An arginine projects from a helix of the target, a putative reductase from Campylobacterales, and two heavy-chain loops of the starting antibody Fv meet around it. Its side chain offers both a charged tip for hydrogen bonding and a long stem for nonpolar contact. All structures and outcomes described here are computed predictions, not measurements.

The target sequence is: MITVYGIKTCGSVRNALKFFKDNNIEVDFFDFKKETPDASKVKEWTKKADINLLFNNKGTKYKTLNLKELNLDENGKYEWLCKEPMLFKRPVIEFGDKLILAWDEDEYKKIFL

The starting Fv is: VH: QVQLQESGPGLVKPSETLSLTCTVSGFTSSYDVWHWVRQAPGKGLEWLGVIDNDGTHEYNTPFTSRLTISVDTSKNQFSLKLSSVTAADTAVYYCARTDDTDIDHWGQGTLVTVSS VL: EIVLTQSPDFQSVTPKEKVTITCRASQSVSKALHWYQQKPDQSPKLLIKHATELVSGIPSRFSGSGSGTDFTLTINSLEAEDAATYYCQQSFDEPSTFGQGTKLEIK

A model of the two together, with the target as the first chain:
């Protein structure tokens, strides 16, 4: 089972969804604007990936929340990710026990094909 | 085939709010996303933002404090509001669609002039 | 944000010649790079999507190449109707951005 987490307006998410559609790979989609992953899910992800790879410090939400001024450490980033999923780098993809971050066509070919 | 048409006042006074509506007709899907792009006279294209049918949006960074993009699916419309305008906001404003990743359909564009 | 730099800004070209326009991204955009043609007083028109895919109805003299950071739009035998401004656009990350444009004139 493949689950894609993100928002439909994000170009990287749309690139990923196009990849799966073009290769006839079924996926579930988790919309960050409709639901927030619970804290246990986020904790699971932080065990699978460096939180600095999960945390988007270049996006609109990071800037509008003025988070740079908070000088967040890793625990602060974790706490923010648990309450504001728009701070994740997108997409986040679950594939079995694997966690795949962001869009990278060559990596997707290696992993899913 | 989808068609897009911008509408709204062509003249806006400085410090007021620029307001435009895009009316969508023809075939659409639930995965379509809707853009606003502008072009100042003699200048290039500037992406303003995007919205989906559920109201999820992303704005270009310089506009995050002044821009509101909204959708009304019951009227097949999405809209742009840009507050506190100056002469620098004079441009042709385009609404546009993406059904995949590329912008494949554009409205005709409407010129909005910011002038006293 | 991802900056797209086009080259050249202007080019005056003779009909039937081959024309190349480049677009360089400040970071990799994979194949999420699209090309548009804009004639005076008209809306942009999509020519090439995903770096290399010719859009249905666009003449085969147009082609695109590249991936990552360096992209090229080629017009293999320029026709008078191709006089226009050409833009690249990346859909890899938000905010989506356009190149500054390349204006082609016919001589």
């Amino acid at each position: 089972m493949i689950t894609v987490y993100g928002i439909k307006t994000c170009g990287s998410v749309r690139n990923a969804l196009k990849f799966f559609k073009d290769n006839n790979i079924e996926v579930d989609f988790f919309d960050f604007k409709k639901e927030t992953p619970d804290a246990s899910k986020v904790k699971e992800w932080t065990k699978k990936a460096d939180i600095n790879l999960l945390f988007n410090n270049k996006g609109t939400k990071y800037k509008t929340l003025n988070l740079k001024e908070l000088n967040l450490d890793e625990n602060g980033k974790y706490e923010w990710l648990c309450k504001e999923p728009m701070l994740f780098k997108r997409p986040v993809i679950e594939f079995g026990d694997k966690l795949i971050l962001a869009w990278d066509e060559d990596e997707y070919k290696k992993i899913f094909l | 085939q989808v068609q897009l048409q911008e509408s709204g006042p062509g003249l806006v006074k400085p410090s007021e709010t620029l307001s435009l509506t895009c009316t969508v007709s023809g075939f659409t899907s639930s995965y379509d996303v809707w853009h606003w792009v502008r072009q100042a006279p003699g200048k290039g294209l500037e992406w303003l933002g995007v919205i989906d049918n559920d109201g999820t949006h992303e704005y270009n960074t310089p506009f995050t404090s002044r821009l509101t993009i909204s959708v009304d699916t019951s009227k097949n419309q999405f809209s742009l509001k840009l507050s506190s305008v100056t002469a620098a906001d004079t441009a042709v404003y385009y609404c546009a669609r993406t059904d995949d990743t590329d912008i494949d359909h554009w409205g005709q564009g409407t010129l909005v002039t910011v002038s006293s | 944000e991802i900056v797209l730099t086009q080259s050249p800004d202007f080019q005056s070209v003779t009909p039937k010649e081959k024309v190349t326009i480049t677009c360089r991204a400040s970071q990799s955009v994979s194949k999420a790079l699209h090309w548009y043609q804009q004639k005076p007083d008209q809306s942009p028109k999509l020519l090439i999507k995903h770096a290399t895919e010719l859009v249905s109805g666009i003449p085969s003299r147009f082609s695109g190449s590249g991936s990552g950071t360096d992209f090229t739009l080629t017009i293999n035998s320029l026709e008078a109707e191709d006089a226009a401004t050409y833009y690249c656009q990346q859909s890899f990350d938000e905010p989506s951005t356009f190149g500054q444009g390349t204006k082609l004139e016919i001589k």

Binder residues carry the prefix H: (heavy chain) or L: (light chain), and target residues have none. Numbering is sequential along each chain and follows no antibody scheme. The arginine is R14. Each design is made from, and compared with, the best so far, called the working design.

## Design 1: H:H57L/H:D99L/L:K31Y

The three substituted residues lie at the margins of the interface: H:H57 in CDR-H2 grazes T9, H:D99 in CDR-H3 grazes R14, and L:K31 in CDR-L1 just reaches E105. The design ranks far lower than the start. It has no reliable predicted pose, and the loss cannot be assigned to any one substitution.

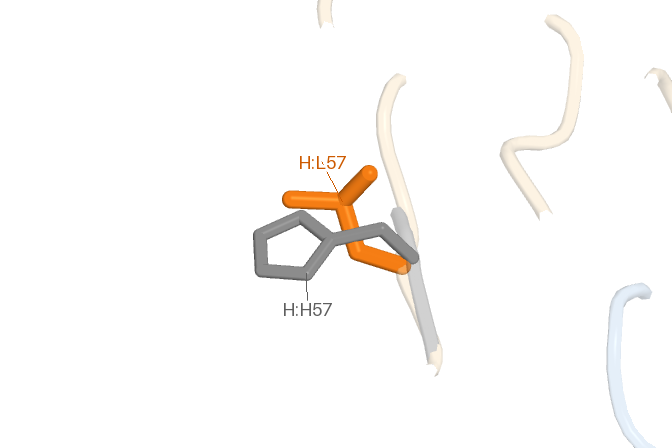
H:H57L is overlaid on the earlier pose with the old side chain gray and the new one orange; target residues, blue in other close-ups, are too distant to appear. Throughout, dashed lines are the polar contacts of just the one model drawn; the description keeps to bonds found in a majority of the models.

## Design 2: L:S30R

Arginine replaces a CDR-L1 serine that has no consistent contact with the target. By the model, this variant is far less likely to bind. No dependable complex emerges; the position may lack room for a long side chain, but the contacts do not establish this.

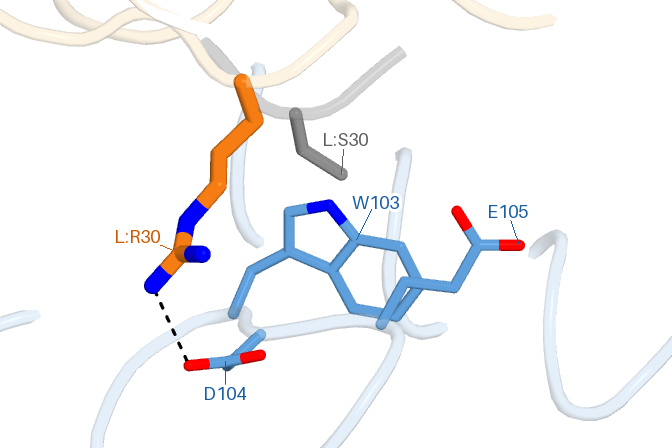
L:S30R is shown with target residues W103, D104 and E105.

## Design 3: H:I51Q/L:S30K/L:F92S

L:S30, still without a partner, changes along with H:I51 in CDR-H2, which brushes T9, and L:F92 in CDR-L3, whose backbone hydrogen-bonds to S12. The combination ranks far lower, with no convincing pose. A long cation at L:30 recalls design 2, although either other substitution could also be responsible.

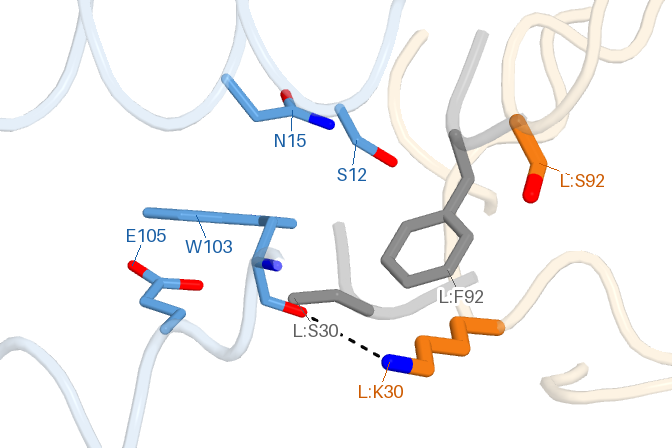
L:F92S and L:S30K appear with S12, N15, W103 and E105.

## Design 4: H:V33Y/H:D52Y/L:F92Y

Tyrosine replaces H:V33 in CDR-H1, which rests against T9 and R14, H:D52 in CDR-H2, which skims K8 and T9, and L:F92, the backbone partner of S12. Binding becomes far less likely, by the model. The Fv cannot be placed with confidence. Large rings might crowd T9, but no substitution is tested separately.

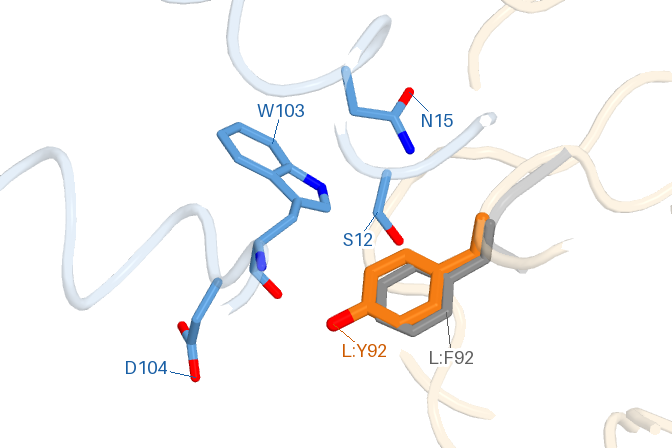
L:F92Y is overlaid on the earlier pose beside S12, N15, W103 and D104.

## Design 5: H:T98Y

A CDR-H3 threonine in slight contact with R14 becomes tyrosine. The result ranks far below the working design and has no trustworthy pose. One inference is that the loop needs a compact residue here to keep its shape beside the arginine.

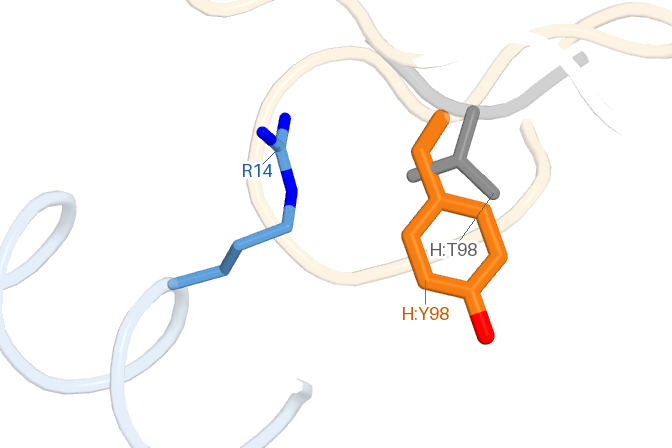
H:T98Y is shown with R14.

## Design 6: H:D99Y

Tyrosine now replaces the next residue, H:D99, which also meets R14 only lightly. The rank is essentially unchanged, and the start remains the working design. The H:Y99 backbone hydrogen-bonds to R14, H:D54 packs against K34, and H:D100 gains a salt bridge to K21. The position seems to accept a ring, though the added contacts bring no clear benefit.

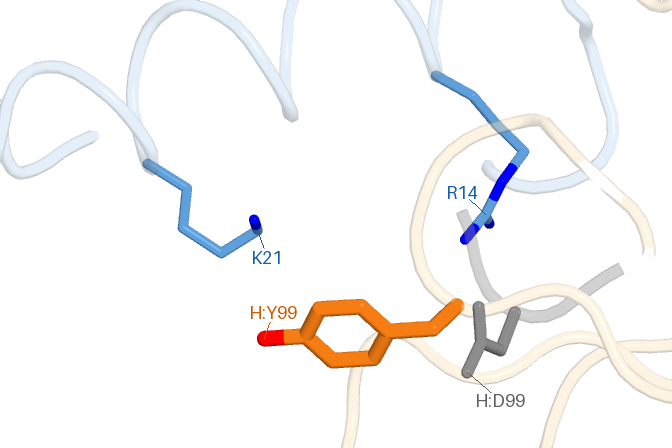
H:D99Y is shown with R14 and K21.

## Design 7: L:H50W

L:H50 in CDR-L2, at the edge of contact with K18, becomes tryptophan. The model finds this design far less likely to bind and gives it no settled pose. The larger, less polar ring may fit poorly against the helix bearing K18.

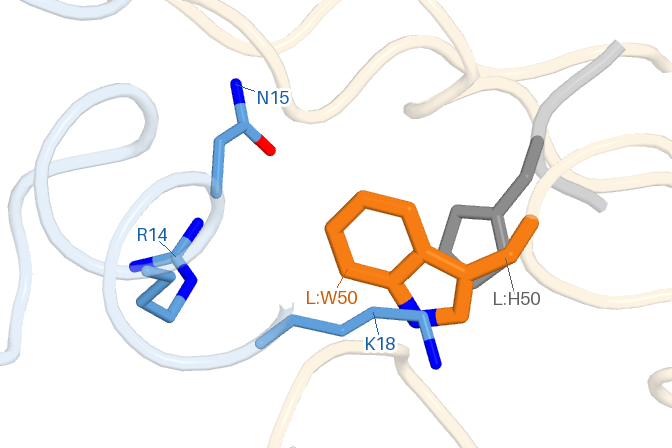
L:H50W appears with R14, N15 and K18.

## Design 8: H:V50I/L:K31E/L:F92P

These substitutions enlarge H:V50, a CDR-H2 residue lying against T9, reverse the charge of L:K31 near E105, and put proline where the L:F92 backbone bonds to S12. The design ranks far lower and yields no reliable complex. Proline constrains the backbone and lacks an amide hydrogen, so it could disturb the S12 pairing, but its effect is not isolated.

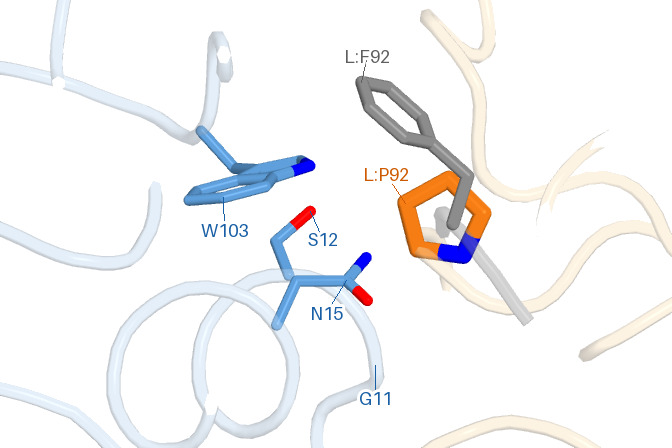
L:F92P is shown with G11, S12, N15 and W103.

## Design 9: H:V50T

The valine against T9 now changes alone, to the similarly shaped threonine. This variant ranks far below the working design, and its placement is uncertain. Because a hydroxyl simply replaces a methyl group, the likely cost is burying a polar group at a nonpolar contact.

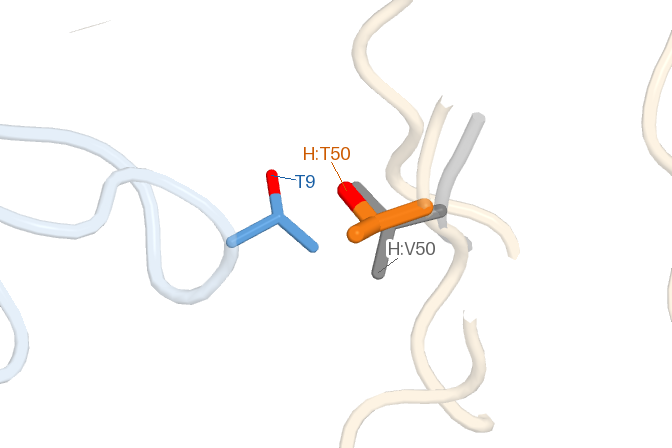
H:V50T is shown with T9.

## Design 10: H:Y31W

Tryptophan replaces H:Y31 in CDR-H1, which engages R14 through a backbone hydrogen bond. The design ranks higher and becomes the working design. H:W31 keeps that bond and adds packing against K8, L17 and F29, while H:D54 gains a salt bridge to K8. The broader indole ring probably covers a nonpolar patch, formed by the leucine, the phenylalanine and the lysine stem, that tyrosine leaves unused.

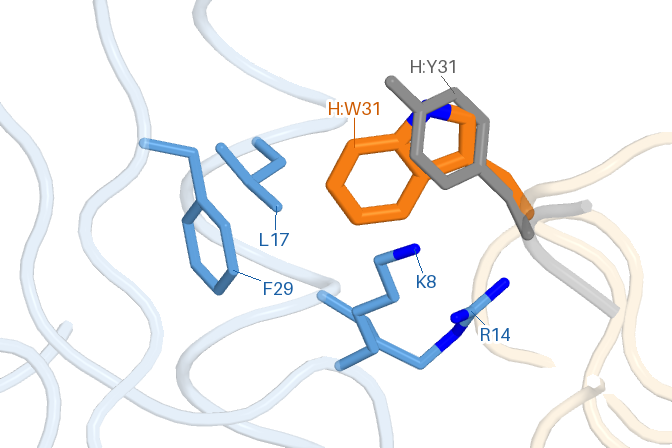
H:Y31W appears with K8, R14, L17 and F29.

## Design 11: H:D99K

In the working design, the H:D99 backbone hydrogen-bonds to R14; lysine reverses the charge at this position. By the model the variant is more likely to bind, and the substitution is carried forward with H:Y31W. The backbone bond persists, H:D100 trades packing against K18 for a salt bridge to K21, and L:S30 gains a hydrogen bond to E105. The lysine side chain finds no target partner, so its benefit may be indirect. Neither removing the acid nor gaining the K21 bridge seems sufficient, since design 6 does both.

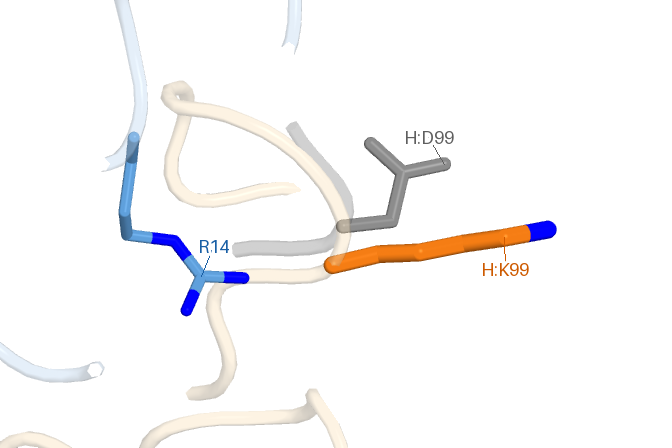
H:D99K is shown with R14.

## Design 12: L:F92H/L:E94N/L:S96F

All three substitutions fall in CDR-L3. L:F92 bonds to S12 through its backbone and leans on W103, L:E94 contacts C10 and hydrogen-bonds to the G11 backbone, and L:S96 has no regular partner. The set ranks higher and joins the working design.

L:H92 retains the S12 and W103 contacts, adding a hydrogen bond to W103 and a backbone bond to N15. L:N94 bonds to the backbones of T9 and G11, while L:F96 only brushes G11. Elsewhere, H:E58 meets I7, the H:Y59 backbone bonds to T60, and framework residue H:T61 meets K63, although the H:D100 bridge to K21 is lost. Better matching of polar groups plausibly helps, but the credit belongs to the set.

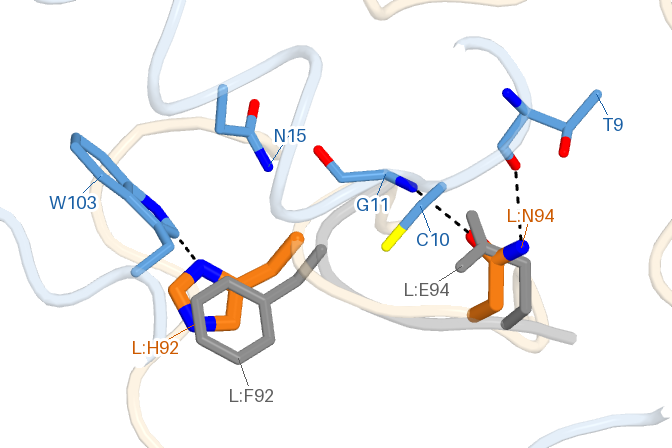
L:F92H and L:E94N appear with T9, C10, G11, N15 and W103.

## Design 13: H:D100V/L:S30N/L:N94S

Each replaced residue makes hydrogen bonds: H:D100 in CDR-H3 through its backbone to R14, L:S30 to E105, and L:N94 to the T9 and G11 backbones. The design ranks far lower. H:V100 keeps its bond and touches K18, and L:F96 settles against G11, but L:N30 makes only glancing contacts and L:S94 no steady ones. H:E58 and H:Y59 also lose bonds to T60, and H:V33 leaves K8. The added packing apparently cannot offset the lost polar contacts.

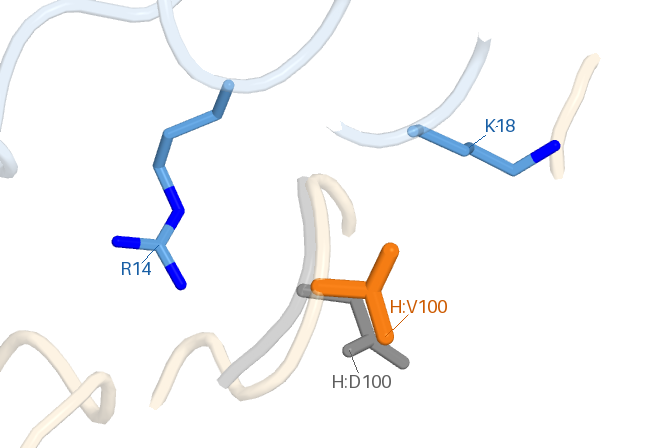
H:D100V is shown with R14 and K18.

## Design 14: H:I51F

Phenylalanine replaces H:I51, which is in marginal contact with T9. The model rates this design less likely to bind. The ring still only grazes T9, while H:T56 shifts from I7 to T9 and H:E58 loses its I7 packing and a hydrogen bond to T60. The extra bulk probably acts by displacing its CDR-H2 neighbors.

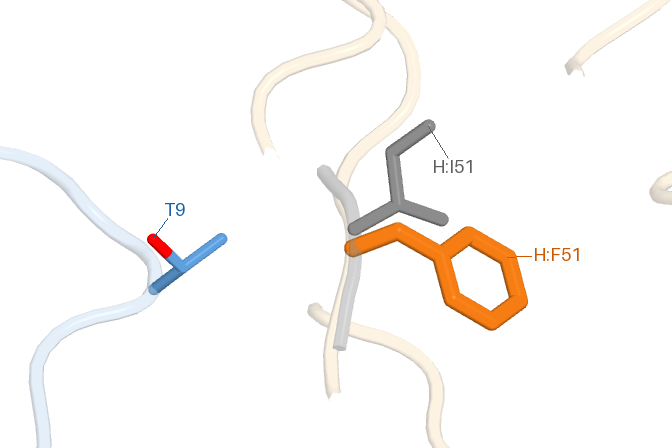
H:I51F is shown with T9.

## Design 15: H:H57T/H:T101D/L:H92M

H:H57 lightly touches T9 and T60, H:T101 in CDR-H3 lies against R14, N15 and K18, and L:H92 engages S12, N15 and W103. Replacing them together gives a far lower rank and no credible pose. Aspartate might be costly to bury despite the nearby cations, and methionine lacks histidine's polar ring, but these effects cannot be separated.

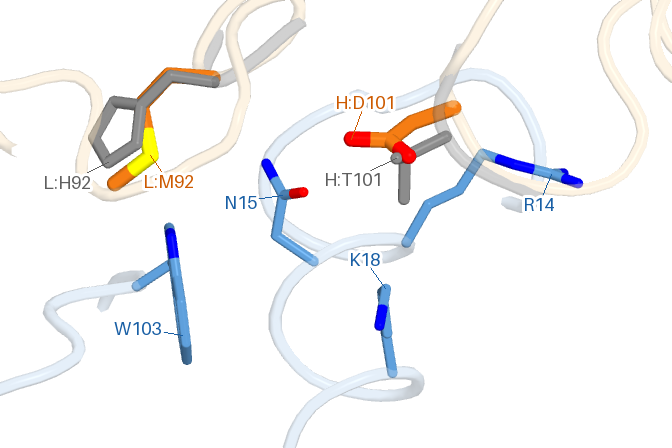
L:H92M and H:T101D are overlaid on the earlier pose with R14, N15, K18 and W103.

## Design 16: H:W31D/H:E58D/H:D100L

H:W31 covers K8, L17 and F29, and, like H:D100, bonds to R14 through its backbone. H:E58 in CDR-H2 touches I7, hydrogen-bonds to T60 and forms a salt bridge with R90. With all three replaced, binding is less likely, by the model.

The R14 bonds survive, but H:D31 exchanges the ring's packing for a salt bridge to K8, and the shorter H:D58 merely skims T9. H:S30 and H:V33 lose contact with K8, H:T61 moves its hydrogen bond from K63 to T60, and L:N94 meets C10. Lost nonpolar coverage and reduced reach are both plausible causes.

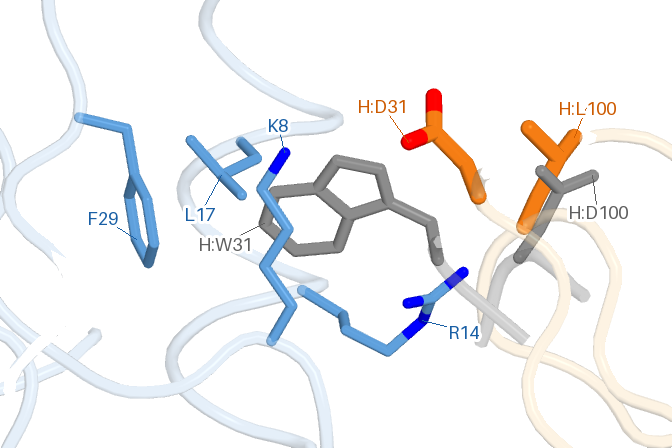
H:W31D and H:D100L appear with K8, R14, L17 and F29.

## Design 17: H:T98I/H:T101D/L:H92D

Isoleucine replaces H:T98 at the fringe of R14. Aspartates replace H:T101, which contacts R14, N15 and K18, and L:H92, the partner of S12, N15 and W103. The design ranks far lower, without a dependable pose. It shares H:T101D with design 15, but both also remove L:H92, so the cause remains ambiguous.

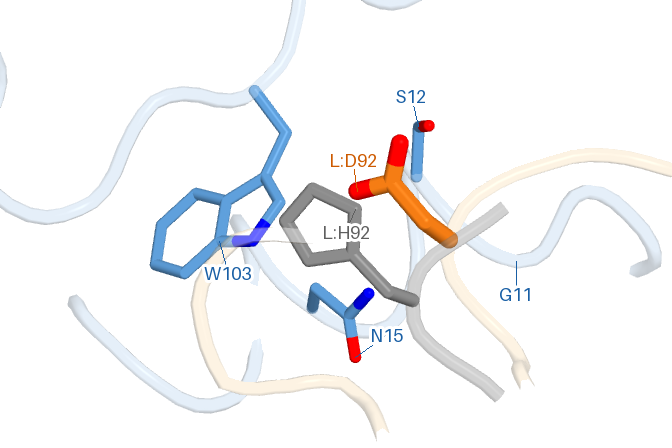
L:H92D is shown with G11, S12, N15 and W103.

## Design 18: L:H92I

Isoleucine alone replaces L:H92, which bonds through its backbone to S12 and N15 and both packs against and hydrogen-bonds to W103. By the model, the variant is far less likely to bind. The S12 bonds and W103 packing remain, but the hydrogen bonds to N15 and W103 disappear. Also lost are the H:S30 bond to K8, H:T56 packing against I7 and an H:E58 bond to T60. Since phenylalanine supports the earlier working designs, both shape and polarity may matter: a flat ring probably suits W103 better than a branched chain, and histidine adds hydrogen bonding.

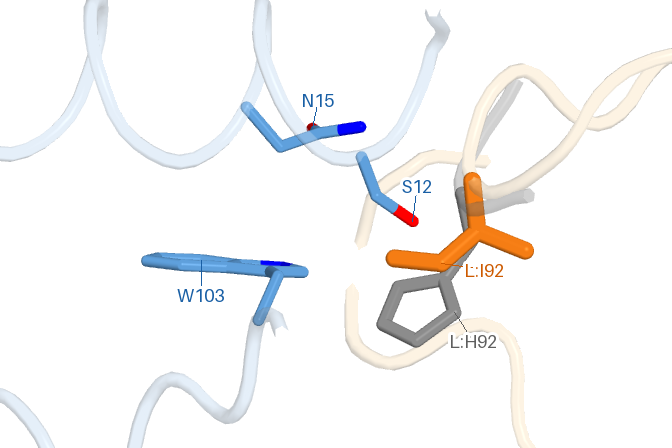
L:H92I appears with S12, N15 and W103.

## What the predictions favor

Design 12 is the best overall, carrying H:Y31W/H:D99K/L:F92H/L:E94N/L:S96F. It ranks far higher than the start, and its interface is predicted with confidence.

Its sequence is: VH: QVQLQESGPGLVKPSETLSLTCTVSGFTSSWDVWHWVRQAPGKGLEWLGVIDNDGTHEYNTPFTSRLTISVDTSKNQFSLKLSSVTAADTAVYYCARTKDTDIDHWGQGTLVTVSS VL: EIVLTQSPDFQSVTPKEKVTITCRASQSVSKALHWYQQKPDQSPKLLIKHATELVSGIPSRFSGSGSGTDFTLTINSLEAEDAATYYCQQSHDNPFTFGQGTKLEIK

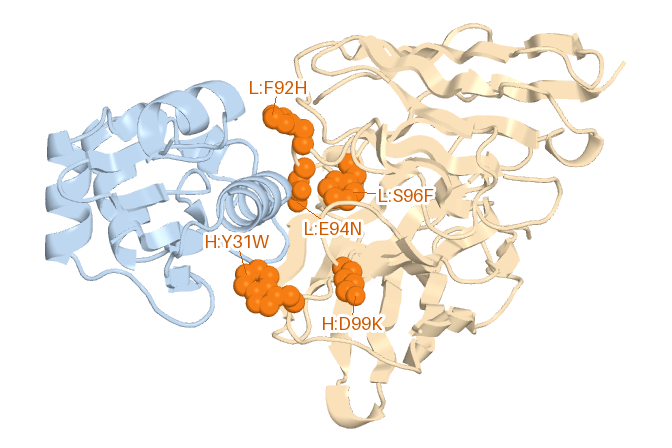
The whole final complex shows the target in pale blue and the binder in pale orange, with side chains that differ from the start as orange spheres.

The predictions favor surrounding R14 with backbone hydrogen bonds from H:31, H:99 and H:100, and with compact side chains at H:V33 and H:T101. Tryptophan is preferred at H:31, where it covers K8, L17 and F29. Lysine is preferred to aspartate at H:99, for reasons the contacts leave open.

In CDR-H2, the favored arrangement keeps nonpolar valine at H:50 against T9, isoleucine at H:51, and a glutamate at H:58 long enough to reach T60 and R90. In CDR-L3, it places histidine at L:92 beside S12, N15 and W103, and asparagine at L:94 along the target backbone. The evidence for H:33, H:58, H:101 and L:94 comes only from contacts and combined substitutions.

The clearest things to avoid, by the model, are larger aromatic residues at H:51, H:98 and L:50, threonine at H:50, arginine at L:30 and isoleucine at L:92. At this site, a residue that makes little contact does not necessarily have room to grow.